# A minibinder for an Acidianus TrmB regulator

The target is a TrmB family transcriptional regulator from Acidianus.

Target sequence: MERESISRYSSVLSTNSGLKVRSDQLIKAIYGLSETDLMVLKALTELNNATANQISKRINVNKSSVIKSLKILNERGFVERSKSRSAGKGRPTFVYTINIQLPSKIREDLKQLAESF

Starting binder: GKASESIEERIEEIKEEAEEAAKNATNPKEAIRNAISKMIRVLDIFEEAVEESGEEAEIDWELFFELFLDFIDVFLELIEEFERRKKG

All structures and binding outcomes here are computed, and none has been checked by experiment.

## The binder's second and third helices

The first candidate is M39E+D44E+F46Y in binder helix 2, plus W61F in helix 3. The starting binder has no reliable placement on the target, so the old residues have no assignable partners. The predicted effect is unfavorable for binding. The placement stays uncertain, contacts offer no explanation, and the starting binder remains the current lead.

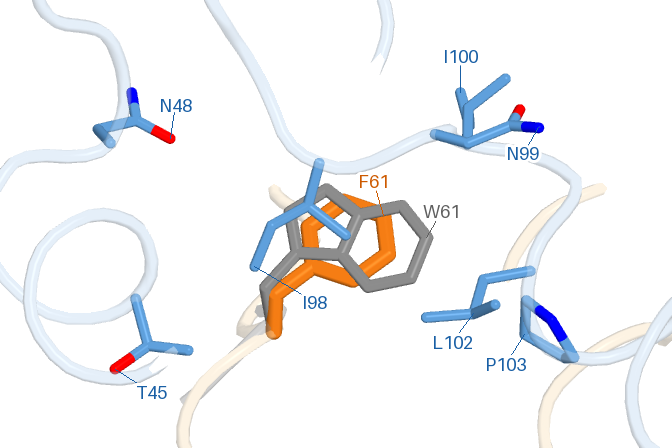
W61F near target T45, I98, L102 and P103, with the old side chain gray, the new one orange and the target's residues blue. Dashes in these pictures mark polar contacts in a single prediction; the discussion ignores those that don't recur across predictions.

K87S shortens a lysine at the end of helix 3, also without known partners. Set against the current lead, it is predicted to be an equivalent binder. No convincing complex emerges, and the lysine stays.

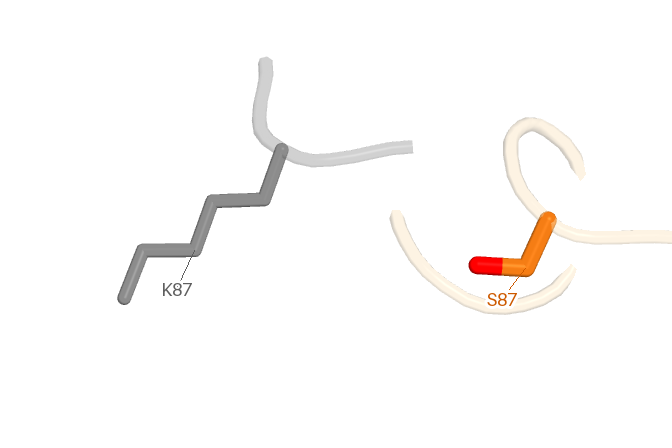
K87S, with the old binder overlaid on the new pose and no target residue near enough to draw.

W61S strips the indole from the still unplaced tryptophan. Predicted binding strength shrinks. There are no trustworthy contacts to read, but as this is a lone mutation, the large ring probably offers something serine cannot.

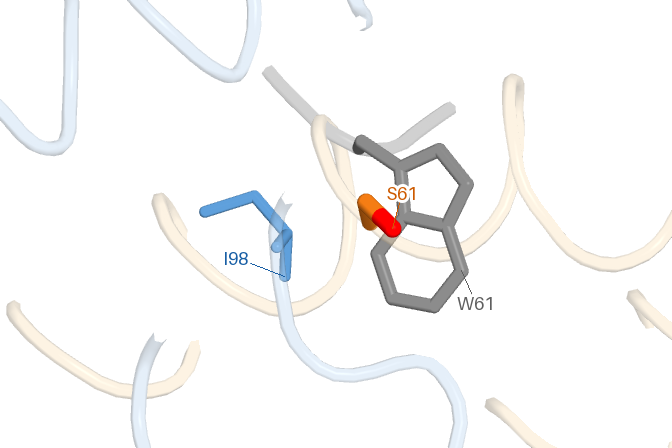
W61S near target I98, with the old binder overlaid on the new pose.

E62R reverses the charge next door, where the glutamate has no established contact. In terms of predicted binding, it is neither a gain nor a loss. The arginine only grazes target T45 and is not kept.

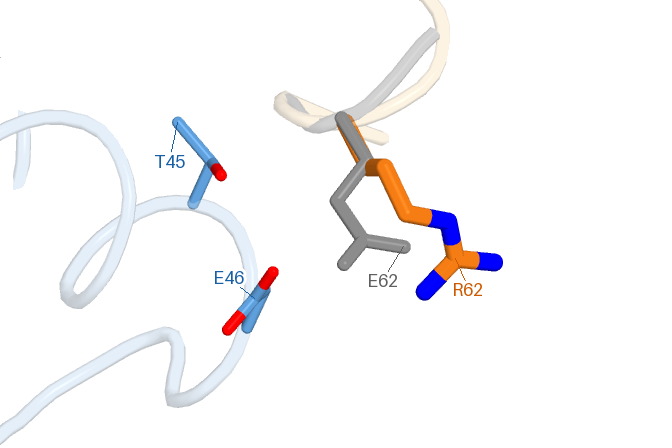
E62R beside target T45 and E46.

D44Y+E47L+F65Y+F82M replaces two acids in helix 2 and two phenylalanines in helix 3, none with a defined partner. The computed effect on binding is unfavorable. The complex is again unresolved, and no single mutation can be blamed.

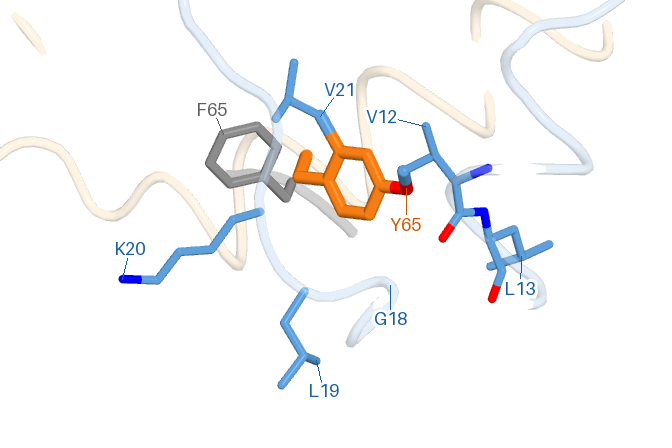
F65Y near target V12, L13 and G18 to V21, with the old binder overlaid on the new pose.

## The middle of helix 2 and the flank of helix 3

L43M changes a leucine midway along helix 2, likewise without assignable contacts. This candidate is predicted to be a far stronger binder and becomes the current lead. The complex is now well defined, with M43 lying against target P103, I106 and R107. Methionine is longer than leucine and unbranched, so it plausibly fits between these side chains and lets the whole helix settle.

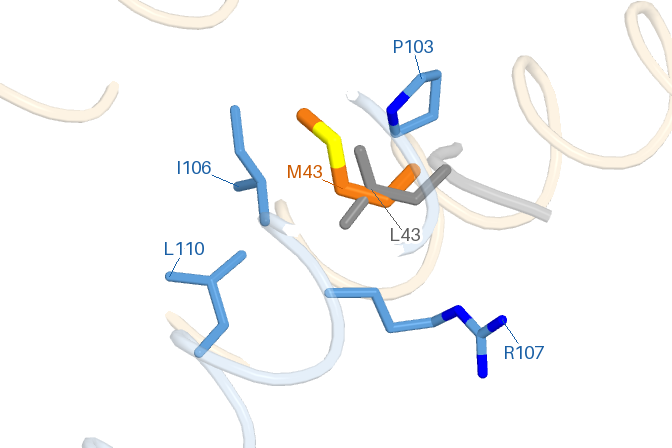
L43M among target P103, I106, R107 and L110.

E83L swaps an acid late in helix 3 that makes no lasting contact with the target. Predicted binding strength holds level. The leucine brushes target S10 and L13, probably too lightly to matter, and is set aside.

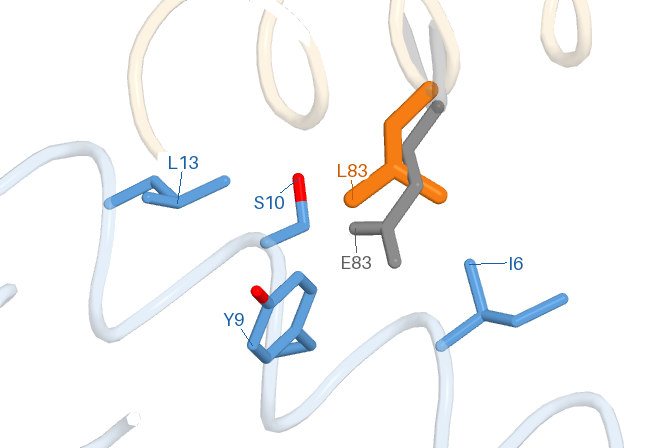
E83L near target I6, Y9, S10 and L13.

L69M alters a helix 3 leucine that just reaches target S23 and I27. The model makes it neither a gain nor a loss for binding. Methionine rests against target D24 and I27, but the closer contact brings no evident benefit, and leucine stays.

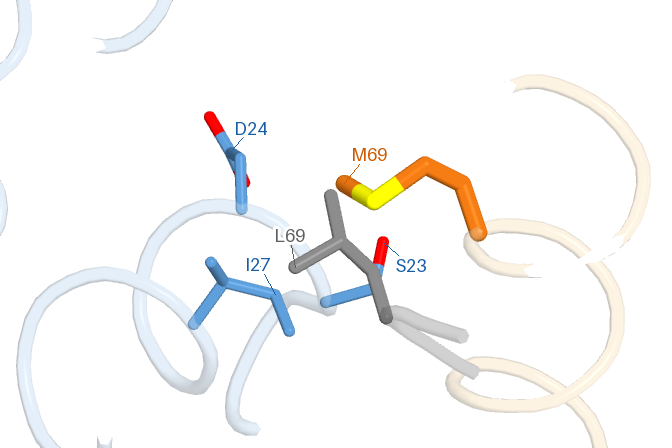
L69M beside target S23, D24 and I27.

## The nonpolar face and its charged edges

In I36V+F46V+F75Y+E80Q, all four old residues touch the target. Binder I36 sits against target L110, L113, A114 and F117, and binder F46 against target P103. Binder F75 meets target I30, L113 and F117, while binder E80 forms a salt bridge with target R22. The predicted effect is strongly unfavorable, and the candidate is dropped. The binder no longer has a reliable placement. Shrinking two nonpolar side chains, adding a hydroxyl at a greasy patch and removing a charge could each contribute.

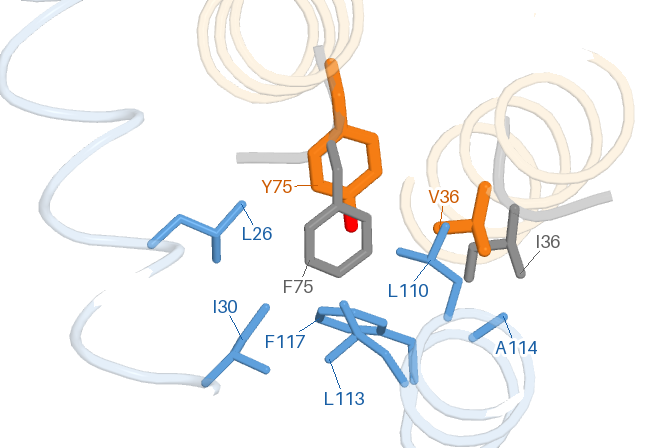
I36V and F75Y near target L26, I30, L110, L113, A114 and F117.

E47S+E55A+F65I+F75H also spans both helices. Binder E47 touches target S104 and pairs with target R107, while binder E55 has no steady partner. Binder F65 covers target L38, L41, K42 and T45, and binder F75 occupies the patch just described. Against the current lead, this is a much weaker binder in the prediction.

The binder shifts on the target. Its S47 hydrogen-bonds to the target's S104 backbone but cannot supply the salt bridge, its I65 retains only target T45, and its A55 and H75 hold nothing. Binder F71 and I79 also lose target L110 and F117, respectively. The cost probably reflects several losses together.

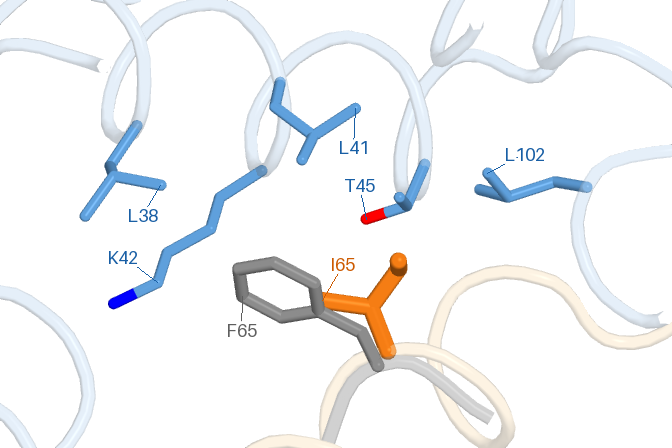
F65I near target L38, L41, K42, T45 and L102.

Next is K29R+V50A+L69E+E81G. Binder K29 leans on target F117 and hydrogen-bonds to its backbone, and binder V50 touches target I100. Binder L69 skims target S23 and I27, and binder E81 has no regular contact. Predicted binding strength falls sharply, so the current lead stands.

None of the new residues keeps a steady contact. The binder slides, bringing its I59 onto target I100 and P103 and its W61 onto target N99, while its F71 and F75 leave target L110 and F117. Lost packing, a charge near target I27 and a glycine that loosens helix 3 are all possible causes.

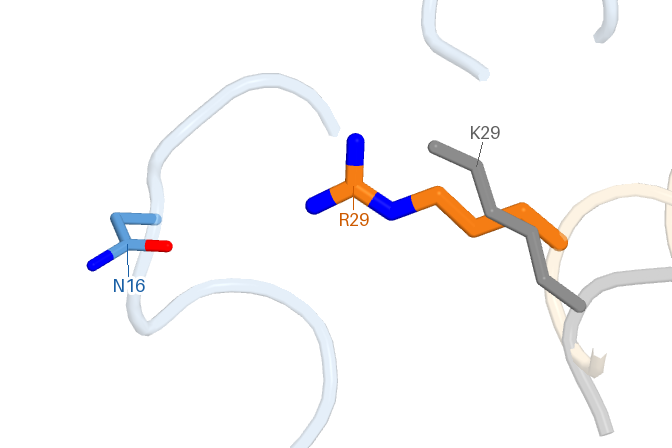
K29R near target N16, with the old binder overlaid on the new pose.

## The ends of helix 2 and the neighboring face of helix 3

P28L replaces a proline at the start of helix 2 that has no sustained contact with the target. In terms of predicted binding, it is an improvement, and it becomes the current lead. The leucine does not engage the target either. Elsewhere, binder F75 gains target Y9 and L26, binder I79 gains target L13, and binder K29 loses its packing against target F117. The effect looks indirect, perhaps a change in how the helix begins and sits.

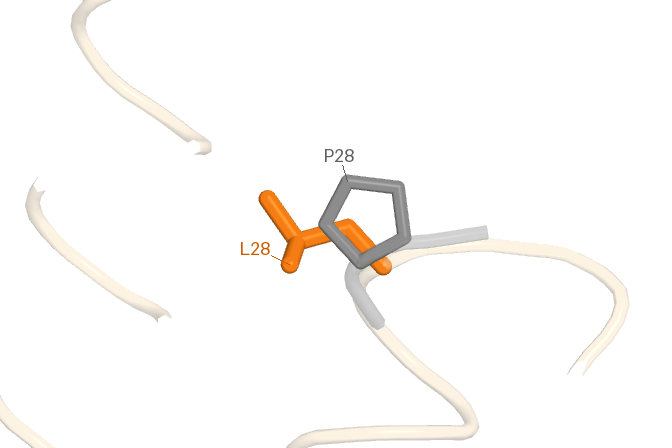
P28L, with the old binder overlaid on the new pose and no target residue within drawing range.

In M39L+S53L+F75I+E83L, binder M39 starts against target L110, and binder F75 against target Y9, L26, L113 and F117. Binder S53 has no steady partner, and binder E83 grazes target S10 and L13. The predicted effect is favorable for binding, and all four mutations enter the current lead.

Binder L39 keeps target L110, but the other three make no stable contact. In the binder's loop, E58 gains a hydrogen bond and packing with target N48, and I59 reaches target I100. Binder M43, F64 and F71 lose target P103, L102 and L110, respectively. These trades do not clearly explain the gain, and no one mutation earns the credit, though E83L was neutral alone earlier. The ring at position 75 is evidently dispensable here, so its lost contacts need not explain the earlier setbacks.

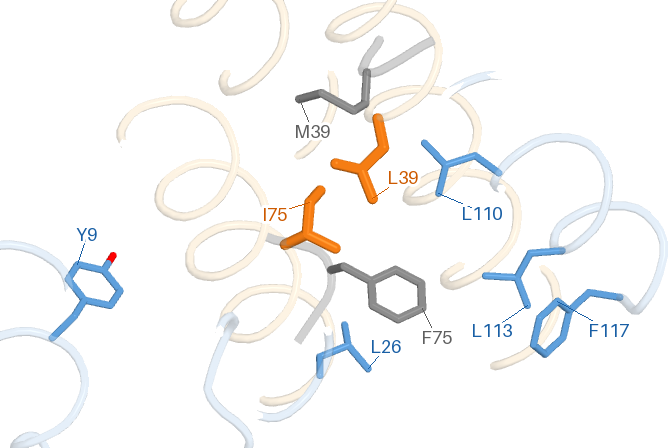
F75I and M39L near target Y9, L26, L110, L113 and F117.

R33V removes a helix 2 arginine that lies against target F117 and hydrogen-bonds to its backbone. The candidate is modelled as an equivalent binder to the current lead and is not adopted. Valine only skims target A114 and F117, and binder E58 lets go of target N48. Neither hydrogen bond seems essential, perhaps because water competes for such sites.

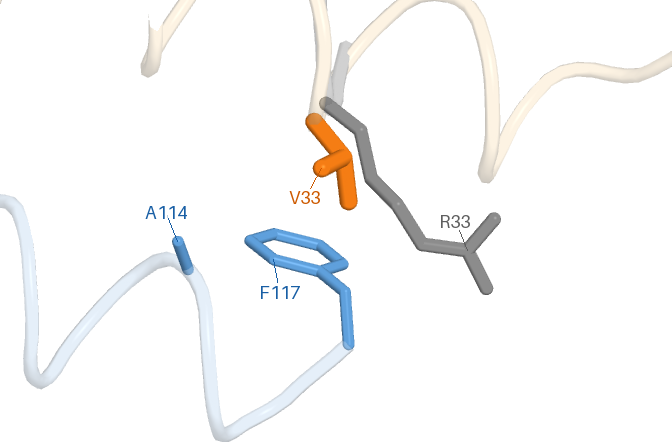
R33V beside target A114 and F117.

## The polar margins

L69M returns, now with the leucine touching target S23 and hydrogen-bonding to it through the backbone. Predicted binding strength persists. Methionine keeps both interactions and adds target D24 and I27. Binder F64 takes over target L102 from binder F65, which gains target K42, and binder L76 gains target L26. Either nonpolar side chain appears to serve, and leucine is retained.

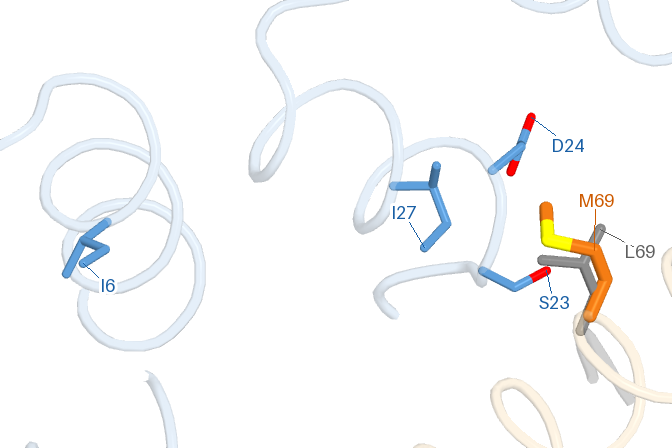
L69M near target I6, S23, D24 and I27.

N27T+D44E+L63F+K86M changes a loop residue and three helical ones. Only binder D44 has a steady partner, through a salt bridge to target R107. For predicted binding, this is neither an advance nor a step backward, and it is not carried forward. Binder E44 touches target R107 without the bridge, and the other three remain unengaged. Binder E62 gains a backbone hydrogen bond to target T45, binder F65 trades target L102 for K42, and binder L76 reaches target L26. Either the bridge matters little or these changes offset its loss.

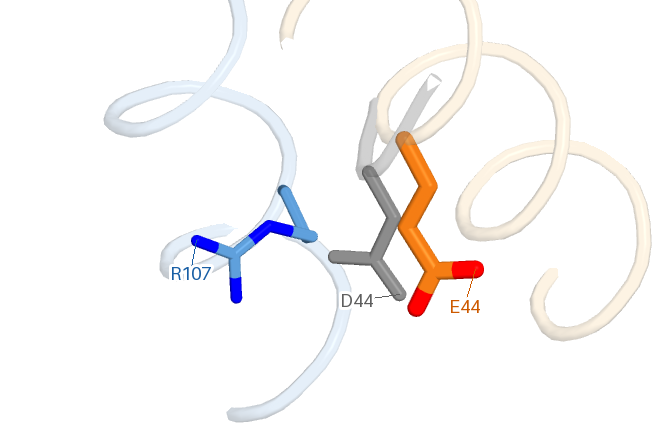
D44E beside target R107.

## The whole interface

The best design carries P28L+M39L+L43M+S53L+F75I+E83L. It has a well-defined modelled interface and is predicted to bind far better than the starting binder.

Final binder: GKASESIEERIEEIKEEAEEAAKNATNLKEAIRNAISKLIRVMDIFEEAVEELGEEAEIDWELFFELFLDFIDVILELIEEFLRRKKG

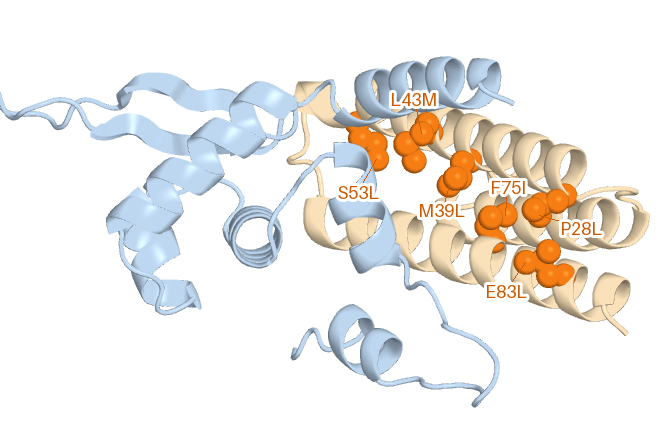
The final complex, with the target pale blue, the binder pale orange and side chains that differ from the start as orange spheres.

The predictions favor a broad nonpolar face on two helices. In helix 2, the clearest preference is methionine over leucine at 43, against target I106 and R107. Binder I32, I36, L39 and I40 extend the aliphatic surface along target L110 to F117, while binder F46 and V50 cover target P103 and I100. In helix 3, a large aromatic suits position 61, against target T45, I98 to I100, L102 and P103. Binder F64, F65 and F68 continue the packing over target P103, L41 and I27, respectively, and position 69 accepts leucine or methionine.

At the edges, the best model pairs acids at binder 44 and 47 with target R107, and binder D73 hydrogen-bonds to target S23, though none is tested alone. Away from direct contact, leucine is favored over proline at 28. The predictions argue against serine at 61 and against combinations that shrink the nonpolar face or add polar groups to it, while extra contacts at the rim bring little by themselves.